# Editing a nanobody against a bacterial PilZ domain-containing protein

Target, a bacterial PilZ domain-containing protein: MDRRRQPRVSALLPVRIWGIDANGLPFIQLATAMNISENGALLEGVRCPLRPGEVVDVQYNRMKAEFVVVWAGRAGTHHEGEIGLQSLPAQPCIWDAYLNRAYEFVGEG

Starting nanobody, numbered sequentially like the target: QVQLVESGGGLVQAGGSLRLSCAASGNIGDTYIVGWYRQTPGSQRELVATIRGSRSSGAGNTNYVDSVKGRFTISGDNAKNTVYLQMSSLKPEDTAVYYCNLGFISEEVDETYQYWGQGTQVTVSS

Co-folded model of the target and the binder:
Amino acid sequence: MDRRRQPRVSALLPVRIWGIDANGLPFIQLATAMNISENGALLEGVRCPLRPGEVVDVQYNRMKAEFVVVWAGRAGTHHEGEIGLQSLPAQPCIWDAYLNRAYEFVGEG
Amino acid sequence: QVQLVESGGGLVQAGGSLRLSCAASGNIGDTYIVGWYRQTPGSQRELVATIRGSRSSGAGNTNYVDSVKGRFTISGDNAKNTVYLQMSSLKPEDTAVYYCNLGFISEEVDETYQYWGQGTQVTVSS
């Protein structure tokens, strides 16, 4: 994977996350995507328990992709409700338009 | 619209086996979640098993409640839009109406969908 093409960008994007939680229960909820890249994101506001290795769907602005949970914030800490995600291979970048605008703005000034 | 048809229920002696099917007609998304639930009269519908499937990545997972682990197996056939619940070593306490729930997200209209089947009766005699 080419690291030169994965800069992180600060964001506050409303997303829908959907999957099976750590207790085997189906869930769907709104959350906020922060610190996004072409193949990853930090999500905030996730209310169900998730573990690293679980696969979830994330939808932004009519696009959906599959991600693996790579990190989950510990309950009772200030990271509770945060999860780190990495897209599965060959998934679309669901915030591609947002990233392209951020790169153009930075490059111009 | 998506329509779910459950089948495979019936009367079986304890220790026997049944396979339930949940067949979806219509377009469902690339990824989906199916849950099998069961309900006895006077009780809330209880989760039995879940499966997440993906046509594009093949990534997915299954989960079972403790009371059925080792006896029930949930599986899917993406070519047939069908999810199965293979039930083995059946016990009288497995007697219930079994329902499937299908969930998926539509990318075209930015909506989520859930559908319930009508239910299929499983009766396990002692």
């Amino acid at each position: 994977m080419d690291r030169r093409r994965q800069p992180r960008v600060s964001a506050l994007l409303p997303v829908r996350i959907w999957g099976i939680d750590a207790n085997g229960l189906p869930f769907i909820q709104l959350a906020t995507a922060m610190n996004i890249s072409e193949n990853g994101a930090l999500l905030e506001g996730v209310r169900c328990p998730l573990r690293p290795g679980e696969v979830v769907d994330v939808q932004y602005n009519r696009m959906k992709a599959e991600f693996v949970v790579v990190w989950a914030g510990r309950a009772g800490t200030h990271h509770e409700g945060e999860i780190g995600l990495q897209s599965l291979p060959a998934q679309p970048c669901i915030w591609d338009a947002y990233l392209n605008r951020a790169y153009e703005f930075v490059g111009e000034g | 619209q998506v329509q779910l048809v459950e089948s495979g229920g019936g009367l079986v002696q304890a220790g026997g086996s049944l396979r339930l099917s949940c067949a979806a007609s219509g377009n469902i998304g690339d990824t989906y979640i199916v849950g099998w639930y069961r309900q006895t009269p006077g009780s809330q519908r209880e989760l039995v098993a879940t499966i997440r499937g993906s046509r594009s990545s093949g990534a997915g997972n299954t989960n079972y409640v403790d009371s059925v682990k080792g006896r029930f197996t949930i599986s899917g056939d993406n070519a047939k839009n069908t999810v199965y619940l293979q039930m083995s070593s059946l016990k009288p306490e497995d007697t219930a109406v079994y329902y499937c729930n299908l969930g998926f997200i539509s990318e075209e209209v930015d909506e989520t969908y859930q559908y319930w089947g009508q239910g299929t009766q499983v009766t396990v005699s002692s």

All structures and effects described here are model predictions, and none has been checked by experiment.

Design 1. The starting binder receives S to G at position 57 in CDR2, with I to V at 105 and E to S at 107 in CDR3. Predicted affinity is higher. V105 keeps contact with target W18 and trades I28 for R16. Position 57 loses its hydrogen bond to target E66, and S107 still touches target K64 but cannot form the former salt bridge. These changes, mostly losses, do not explain the gain. All three edits carry forward, making this the incumbent.

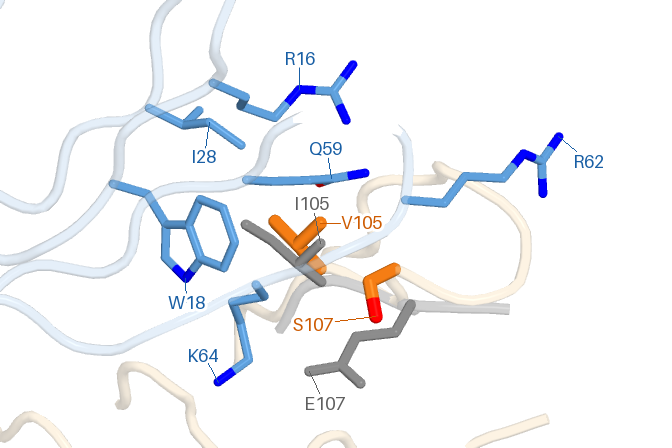
I to V at 105 and E to S at 107 near target R16, W18, I28 and K64, with old side chains gray, new ones orange and target residues blue. Here and below, any dashes link polar atoms that lie close in one sampled model; the text follows the consensus of the predictions, so the two can differ.

Design 2. The edits are G to I at position 53 and G back to S at 57 in CDR2, and G to V at 103 in CDR3. The set is computed to be favorable. S57 recovers its hydrogen bond to target E66, and V103 supplies a nonpolar side chain against target I28 where glycine had none. I53 makes no lasting contact. Either new interaction could help, though neither is isolated. This design becomes the incumbent.

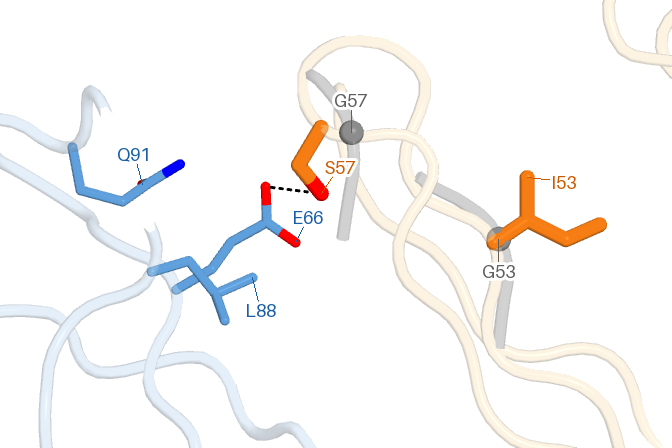
G to S at 57 and G to I at 53, with target E66, L88 and Q91.

Design 3. T to I at position 31 in CDR1 accompanies V to I at 105 and D to F at 110 in CDR3. Predicted affinity is much lower. I31 reaches target W18 but lacks the hydroxyl that bonded to target D57. I105 loses target R16, and F110 replaces a salt bridge to R16 with a backbone hydrogen bond and packing on a nearby polar loop. The added nonpolar surface apparently fails to repay the lost polar contacts. The incumbent stays.

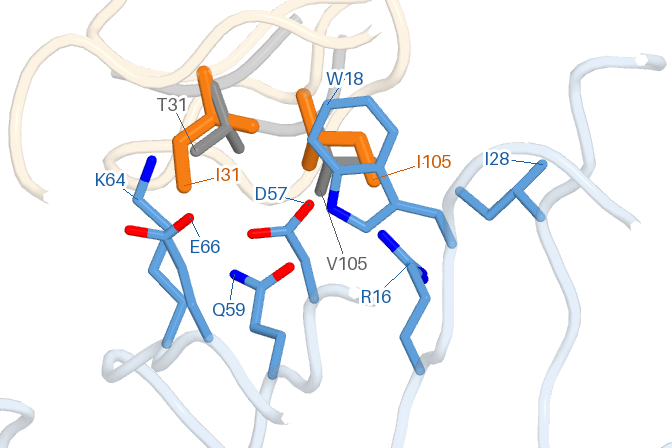
T to I at 31 and V to I at 105, with target R16, W18, I28, D57 and E66.

Design 4. With I to L at position 33 in CDR1, and R to S at 52 and S to N at 54 in CDR2, predicted affinity is far lower. The complex cannot be placed reliably, so only the old contacts can guide us. In the incumbent, I33 rests on target G19, I20 and P26, and S54 bonds to target E66. R52 lies against target I20 and V55 while pairing with the acids D57 and E66. Serine has neither that reach nor that charge, making it a plausible culprit.

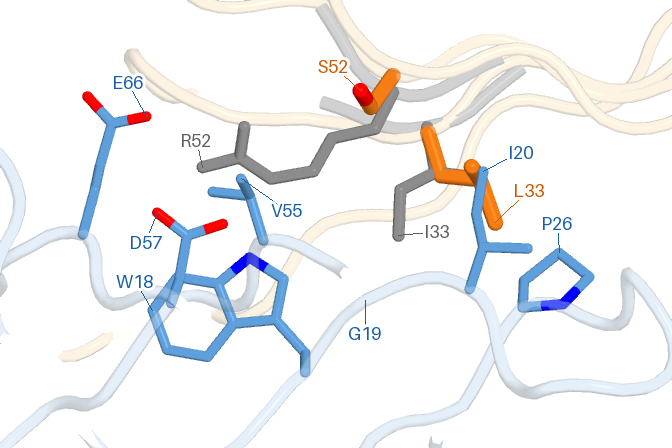
I to L at 33 and R to S at 52, overlaid on the incumbent's pose with target I20, P26, D57 and E66.

Design 5. Here the edits are R to S at position 52, S to G at 57 and V to W at 105. They are computed to be strongly unfavorable, and the binding geometry is again uncertain. The first two remove side chains that engaged target E66. Tryptophan may also crowd the spot where V105 meets target R16, W18 and I28. Glycine at 57 was tolerated in design 1, so suspicion falls mainly on the other two edits.

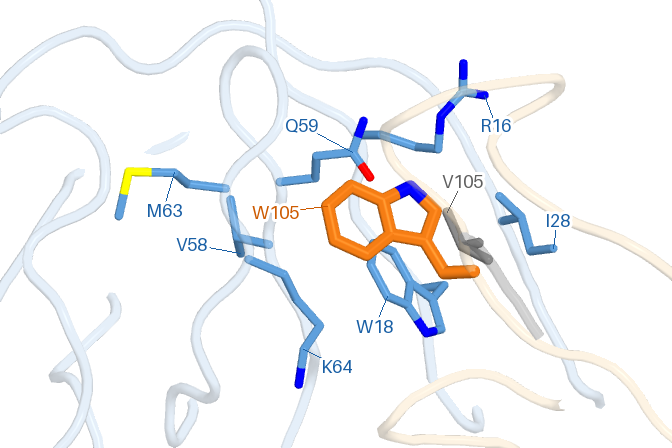
V to W at 105, superposed on the incumbent's pose with target R16, W18 and I28.

Design 6. T to K at position 50 in CDR2 joins S to G at 57 and S to W at 107. Predicted affinity is much lower, with no dependable model of the complex. The incumbent's T50 sits against target I20 and P26 and hydrogen-bonds to the backbone of G24, a setting that probably suits a long, charged lysine poorly. The bulky tryptophan, replacing a serine beside target Q59, could contribute too.

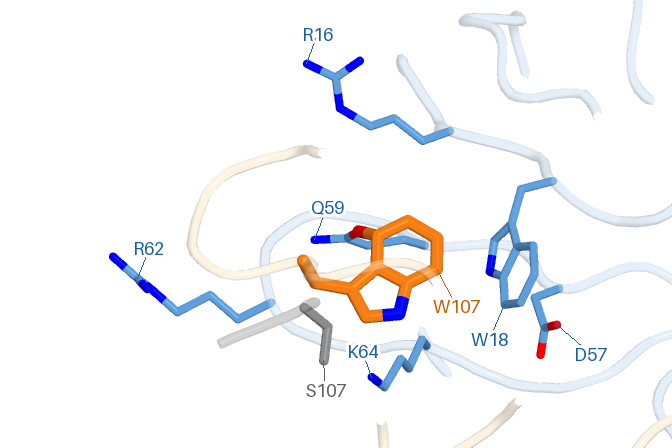
S to W at 107, with target W18, Q59, R62 and K64.

Design 7. This design combines T to I at position 50, S to T at 54 and S to G at 107. The combination is computed to be very unfavorable, and its pose is unresolved. Isoleucine keeps the branching of T50 but lacks a hydroxyl for the backbone of target G24. T54 adds a methyl group where serine bonded to target E66, and G107 removes the side chain that met target Q59. Individually modest edits can be costly together.

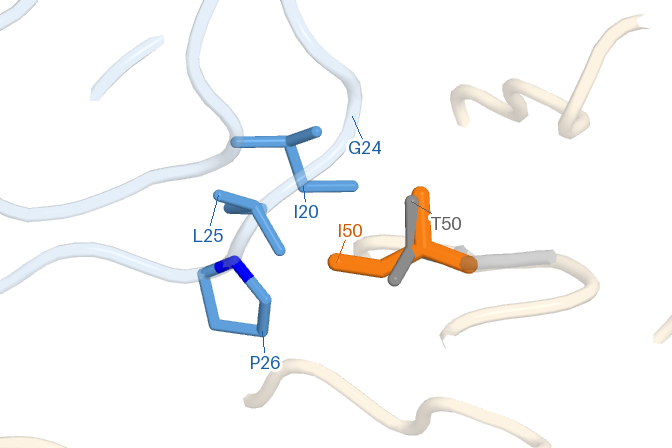
T to I at 50, laid onto the incumbent's pose with target I20, G24 and P26.

Design 8. The edits are D to G at position 30 and I to T at 33 in CDR1, plus S to G at 54. Predicted affinity is far lower, and no trustworthy pose emerges. The glycines remove the groups behind D30's salt bridge to target K64 and S54's hydrogen bond to target E66. Threonine offers less nonpolar surface to target I20 and P26. Any of these could matter.

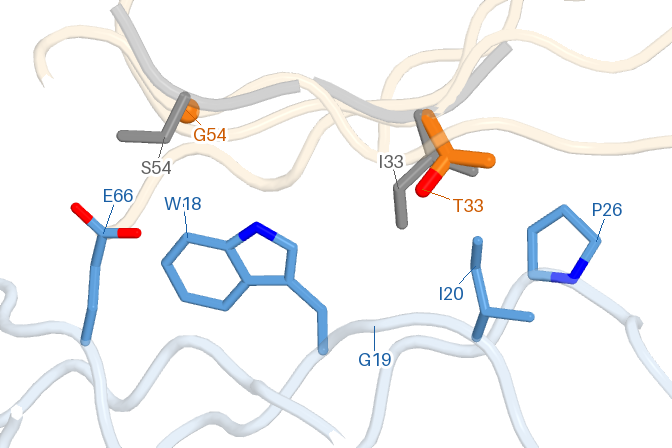
I to T at 33 and S to G at 54, overlaid on the incumbent's pose with target I20, P26 and E66.

Design 9. I to M at position 33, S to R at 54 and T to I at 112 in CDR3 are computed to be highly unfavorable. The binder's placement is in doubt. Methionine is hydrophobic but lacks the branched shape that I33 presents to target I20 and P26. Arginine complements target E66 in charge, yet may be too long to substitute for serine. I112 removes a hydroxyl beside target R16 and I28.

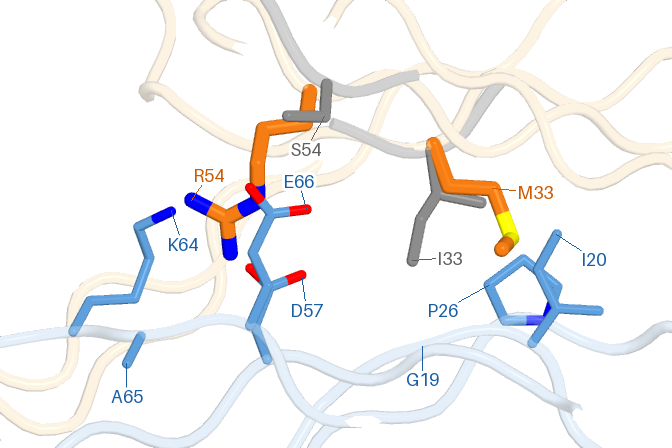
I to M at 33 and S to R at 54, superposed on the incumbent's pose with target I20, P26 and E66.

Design 10. Next come I to R at position 33, S to A at 56 in CDR2 and D to E at 110. Predicted affinity is much lower, and the binder shifts on the target. R33 meets target I20 and G24, having left G19 and P26. A56 cannot hydrogen-bond to target E66, while E110 keeps the salt bridge to target R16 but loses the bond to Q59. Placing a charge on the nonpolar patch may be what displaces the binder.

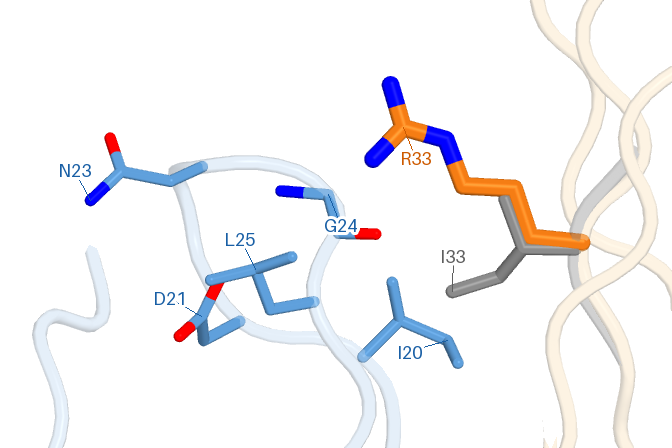
I to R at 33 near target I20 and G24, with the old binder laid onto the new pose.

Design 11. For T to S at position 50, R to Y at 52 and S to D at 107, predicted affinity is far lower. The pose is too uncertain to read new contacts. S50 keeps a hydroxyl but has no methyl to offer target I20 and P26. Tyrosine retains bulk at 52 without the charge that paired with target D57 and E66, and D107 puts an acid near target Q59. Size alone may be no substitute for arginine.

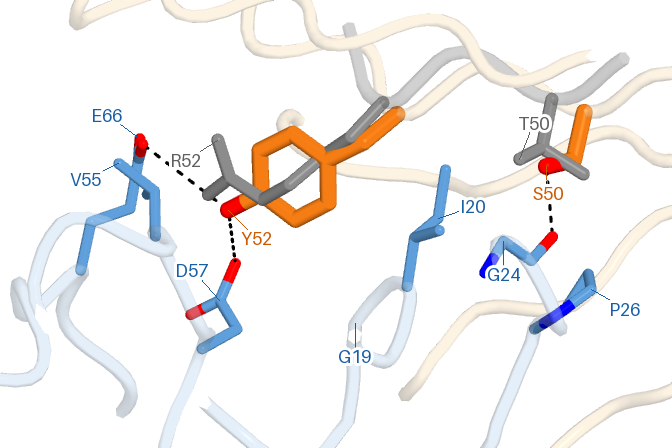
R to Y at 52 and T to S at 50, with target I20, P26, D57 and E66.

Design 12. All the edits lie in CDR3: S to Q at position 107, D to Y at 110 and T to Y at 112. Predicted affinity is about unchanged. Y110 gives up the salt bridge to target R16 but keeps a backbone hydrogen bond to it, lies against Q59 and R62, and bonds to the R62 backbone. Y112 retains target I28, and Q107 only grazes target K64. The R16 salt bridge thus seems replaceable when other contacts compensate. Design 2 remains the incumbent.

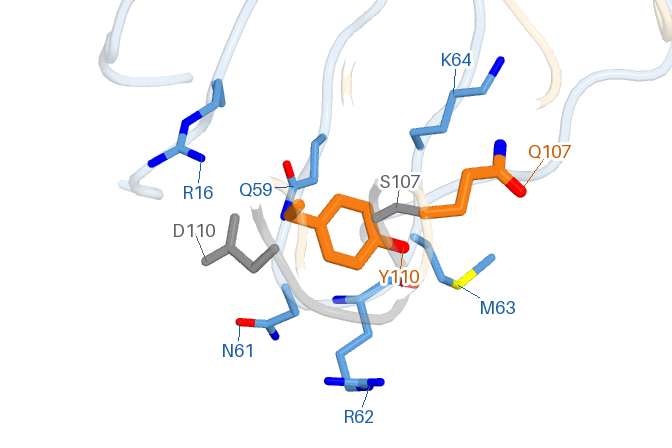
D to Y at 110 and S to Q at 107, with target R16, Q59, R62 and K64.

Design 13. S to A at position 54, S to D at 57 and D to E at 110 are computed to be strongly unfavorable. Both serine hydrogen bonds to target E66 disappear, and an acid now occupies a position that faced that acid. E110 holds target R16 only by a backbone hydrogen bond. Binder T31 also loses its bond to target D57. The likely cost is a weakened polar network at several points.

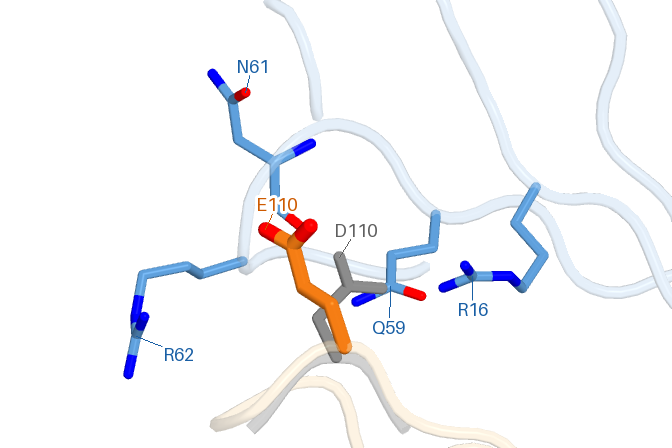
D to E at 110, with target R16, Q59 and R62.

Design 14. The edits are D to K at position 30, T to F at 31 and R to W at 52. Predicted affinity is much lower, with no reliable arrangement of the two proteins. K30 reverses the charge that paired with target K64. Two aromatic rings replace the hydroxyl and positive charge that served target D57 and E66, probably leaving those acids short of partners.

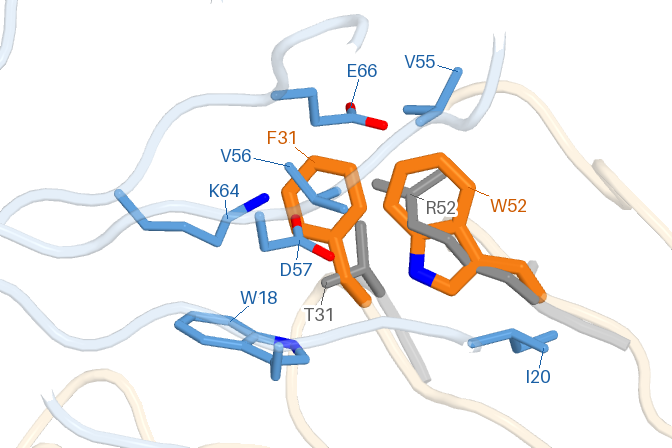
R to W at 52 and T to F at 31, overlaid on the incumbent's pose with target V55, D57 and E66.

Design 15. T to I at position 31, S to G at 56 and V to I at 105 together are computed to be very unfavorable. I31 still lies against target D57 and E66 but cannot hydrogen-bond to them, and G56 loses its bond to E66. I105 keeps valine's contacts and adds a backbone hydrogen bond to target K64. As in design 3, nonpolar bulk beside the acids is a possible cost.

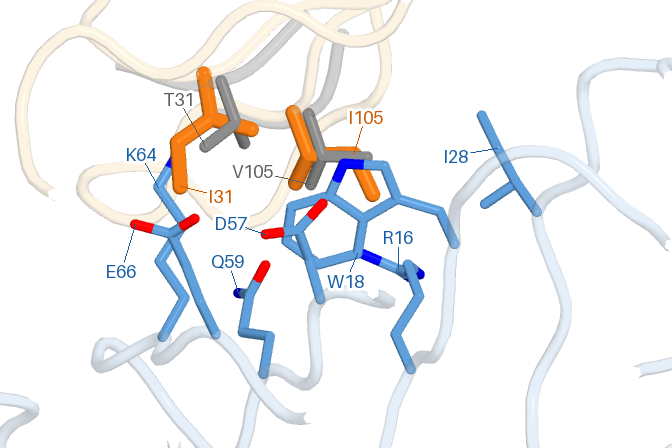
V to I at 105 and T to I at 31, with target R16, W18, D57, K64 and E66.

Design 16. T to I at position 31 now accompanies I to V at 33 and E to D at 108 in CDR3. Predicted affinity is again far lower. I31 forfeits the hydrogen bond to target D57, the shorter V33 no longer reaches target G19, and D108 lacks the backbone bond that E108 made to target R62. Three designs with I31 have now fared poorly, which implicates it without isolating it.

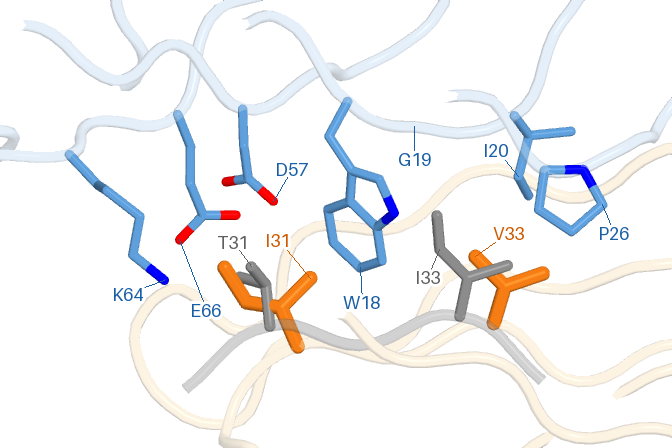
T to I at 31 and I to V at 33, with target G19, I20, P26 and D57.

Design 17. The edits are S to I at position 56, with S to N at 106 and S to E at 107 in CDR3. Predicted affinity is higher. Serine 107 met only target Q59, whereas E107 extends along Q59, R62, M63 and K64 and forms a salt bridge with K64, which binder D30 relinquishes. I56 trades a hydrogen bond for a light touch on target E66 and Q91, and N106 makes no persistent contact. Glutamate's reach and charge offer a plausible, unproven explanation. All three edits enter the new incumbent.

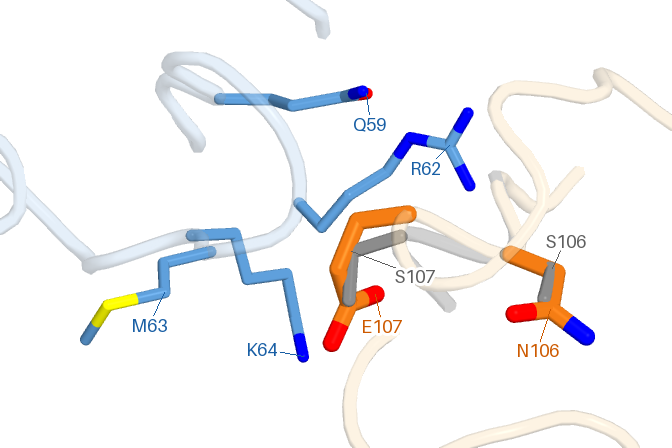
S to E at 107 and S to N at 106, with target Q59, R62, M63 and K64.

Design 18. I back to S at position 56, V to I at 105 and N back to S at 106 are computed to be strongly unfavorable. S56 regains its bond to target E66, I105 touches the same target residues as valine, and S106 stays out of contact. Binder E107, however, loses target Q59 and R62. The extra bulk at 105 may disturb CDR3, though the reversions could also matter. Having E107 is evidently not sufficient, and the incumbent stands.

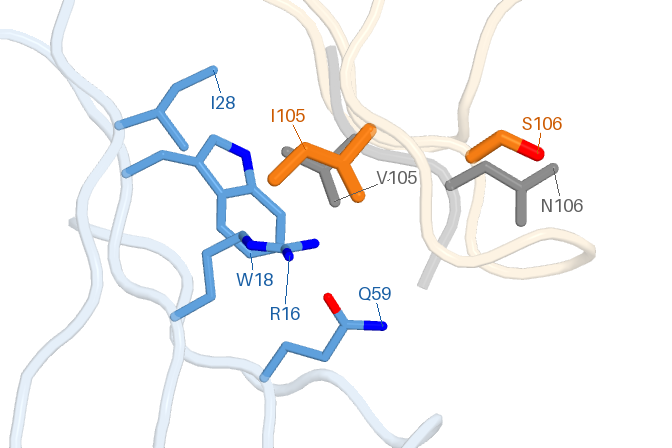
V to I at 105 and N to S at 106, with target R16, W18, I28 and Q59.

The best design overall is design 17, with predicted affinity far higher than the start and a confidently modelled interface. It differs from the start by I53, I56, V103, V105 and N106.

Final sequence: QVQLVESGGGLVQAGGSLRLSCAASGNIGDTYIVGWYRQTPGSQRELVATIRISRISGAGNTNYVDSVKGRFTISGDNAKNTVYLQMSSLKPEDTAVYYCNLVFVNEEVDETYQYWGQGTQVTVSS

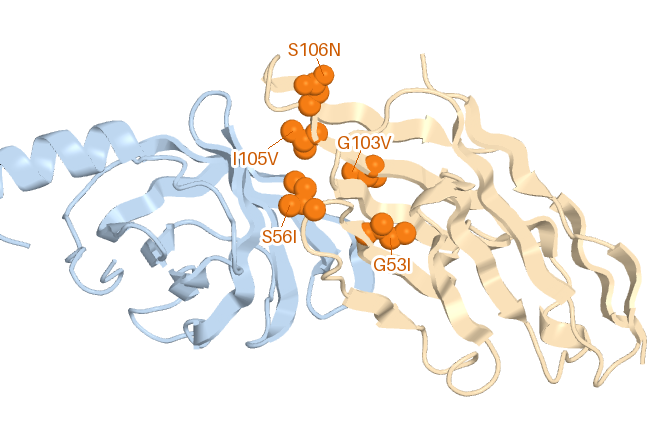
The final complex, with the target pale blue, the binder pale orange and side chains that differ from the start as orange spheres.

What does this target want? Since edits always came in groups, the preferences are inferences. At the acidic strand residues D57 and E66, the predictions favor a long positive side chain, binder R52, supported by small hydroxyl groups at binder positions 31, 54 and 57. On target G19, I20 and P26 they favor the branched, nonpolar I33, alongside T50, whose methyl can pack while its hydroxyl bonds to the target G24 backbone. Every design altering position 31, 33, 50, 52 or 54 has much lower predicted affinity.

In CDR3, the predictions favor compact valines at 103 and 105 against target I28 and W18, glutamate at 107 reaching target K64, and retention of E108 beside target R62. Binder D110 suits target R16, although tyrosine is tolerated there in one combination. The changes to avoid, on these predictions, are removing the charge at 52, placing nonpolar groups at 31, reshaping or charging 33 and 50, and enlarging 105.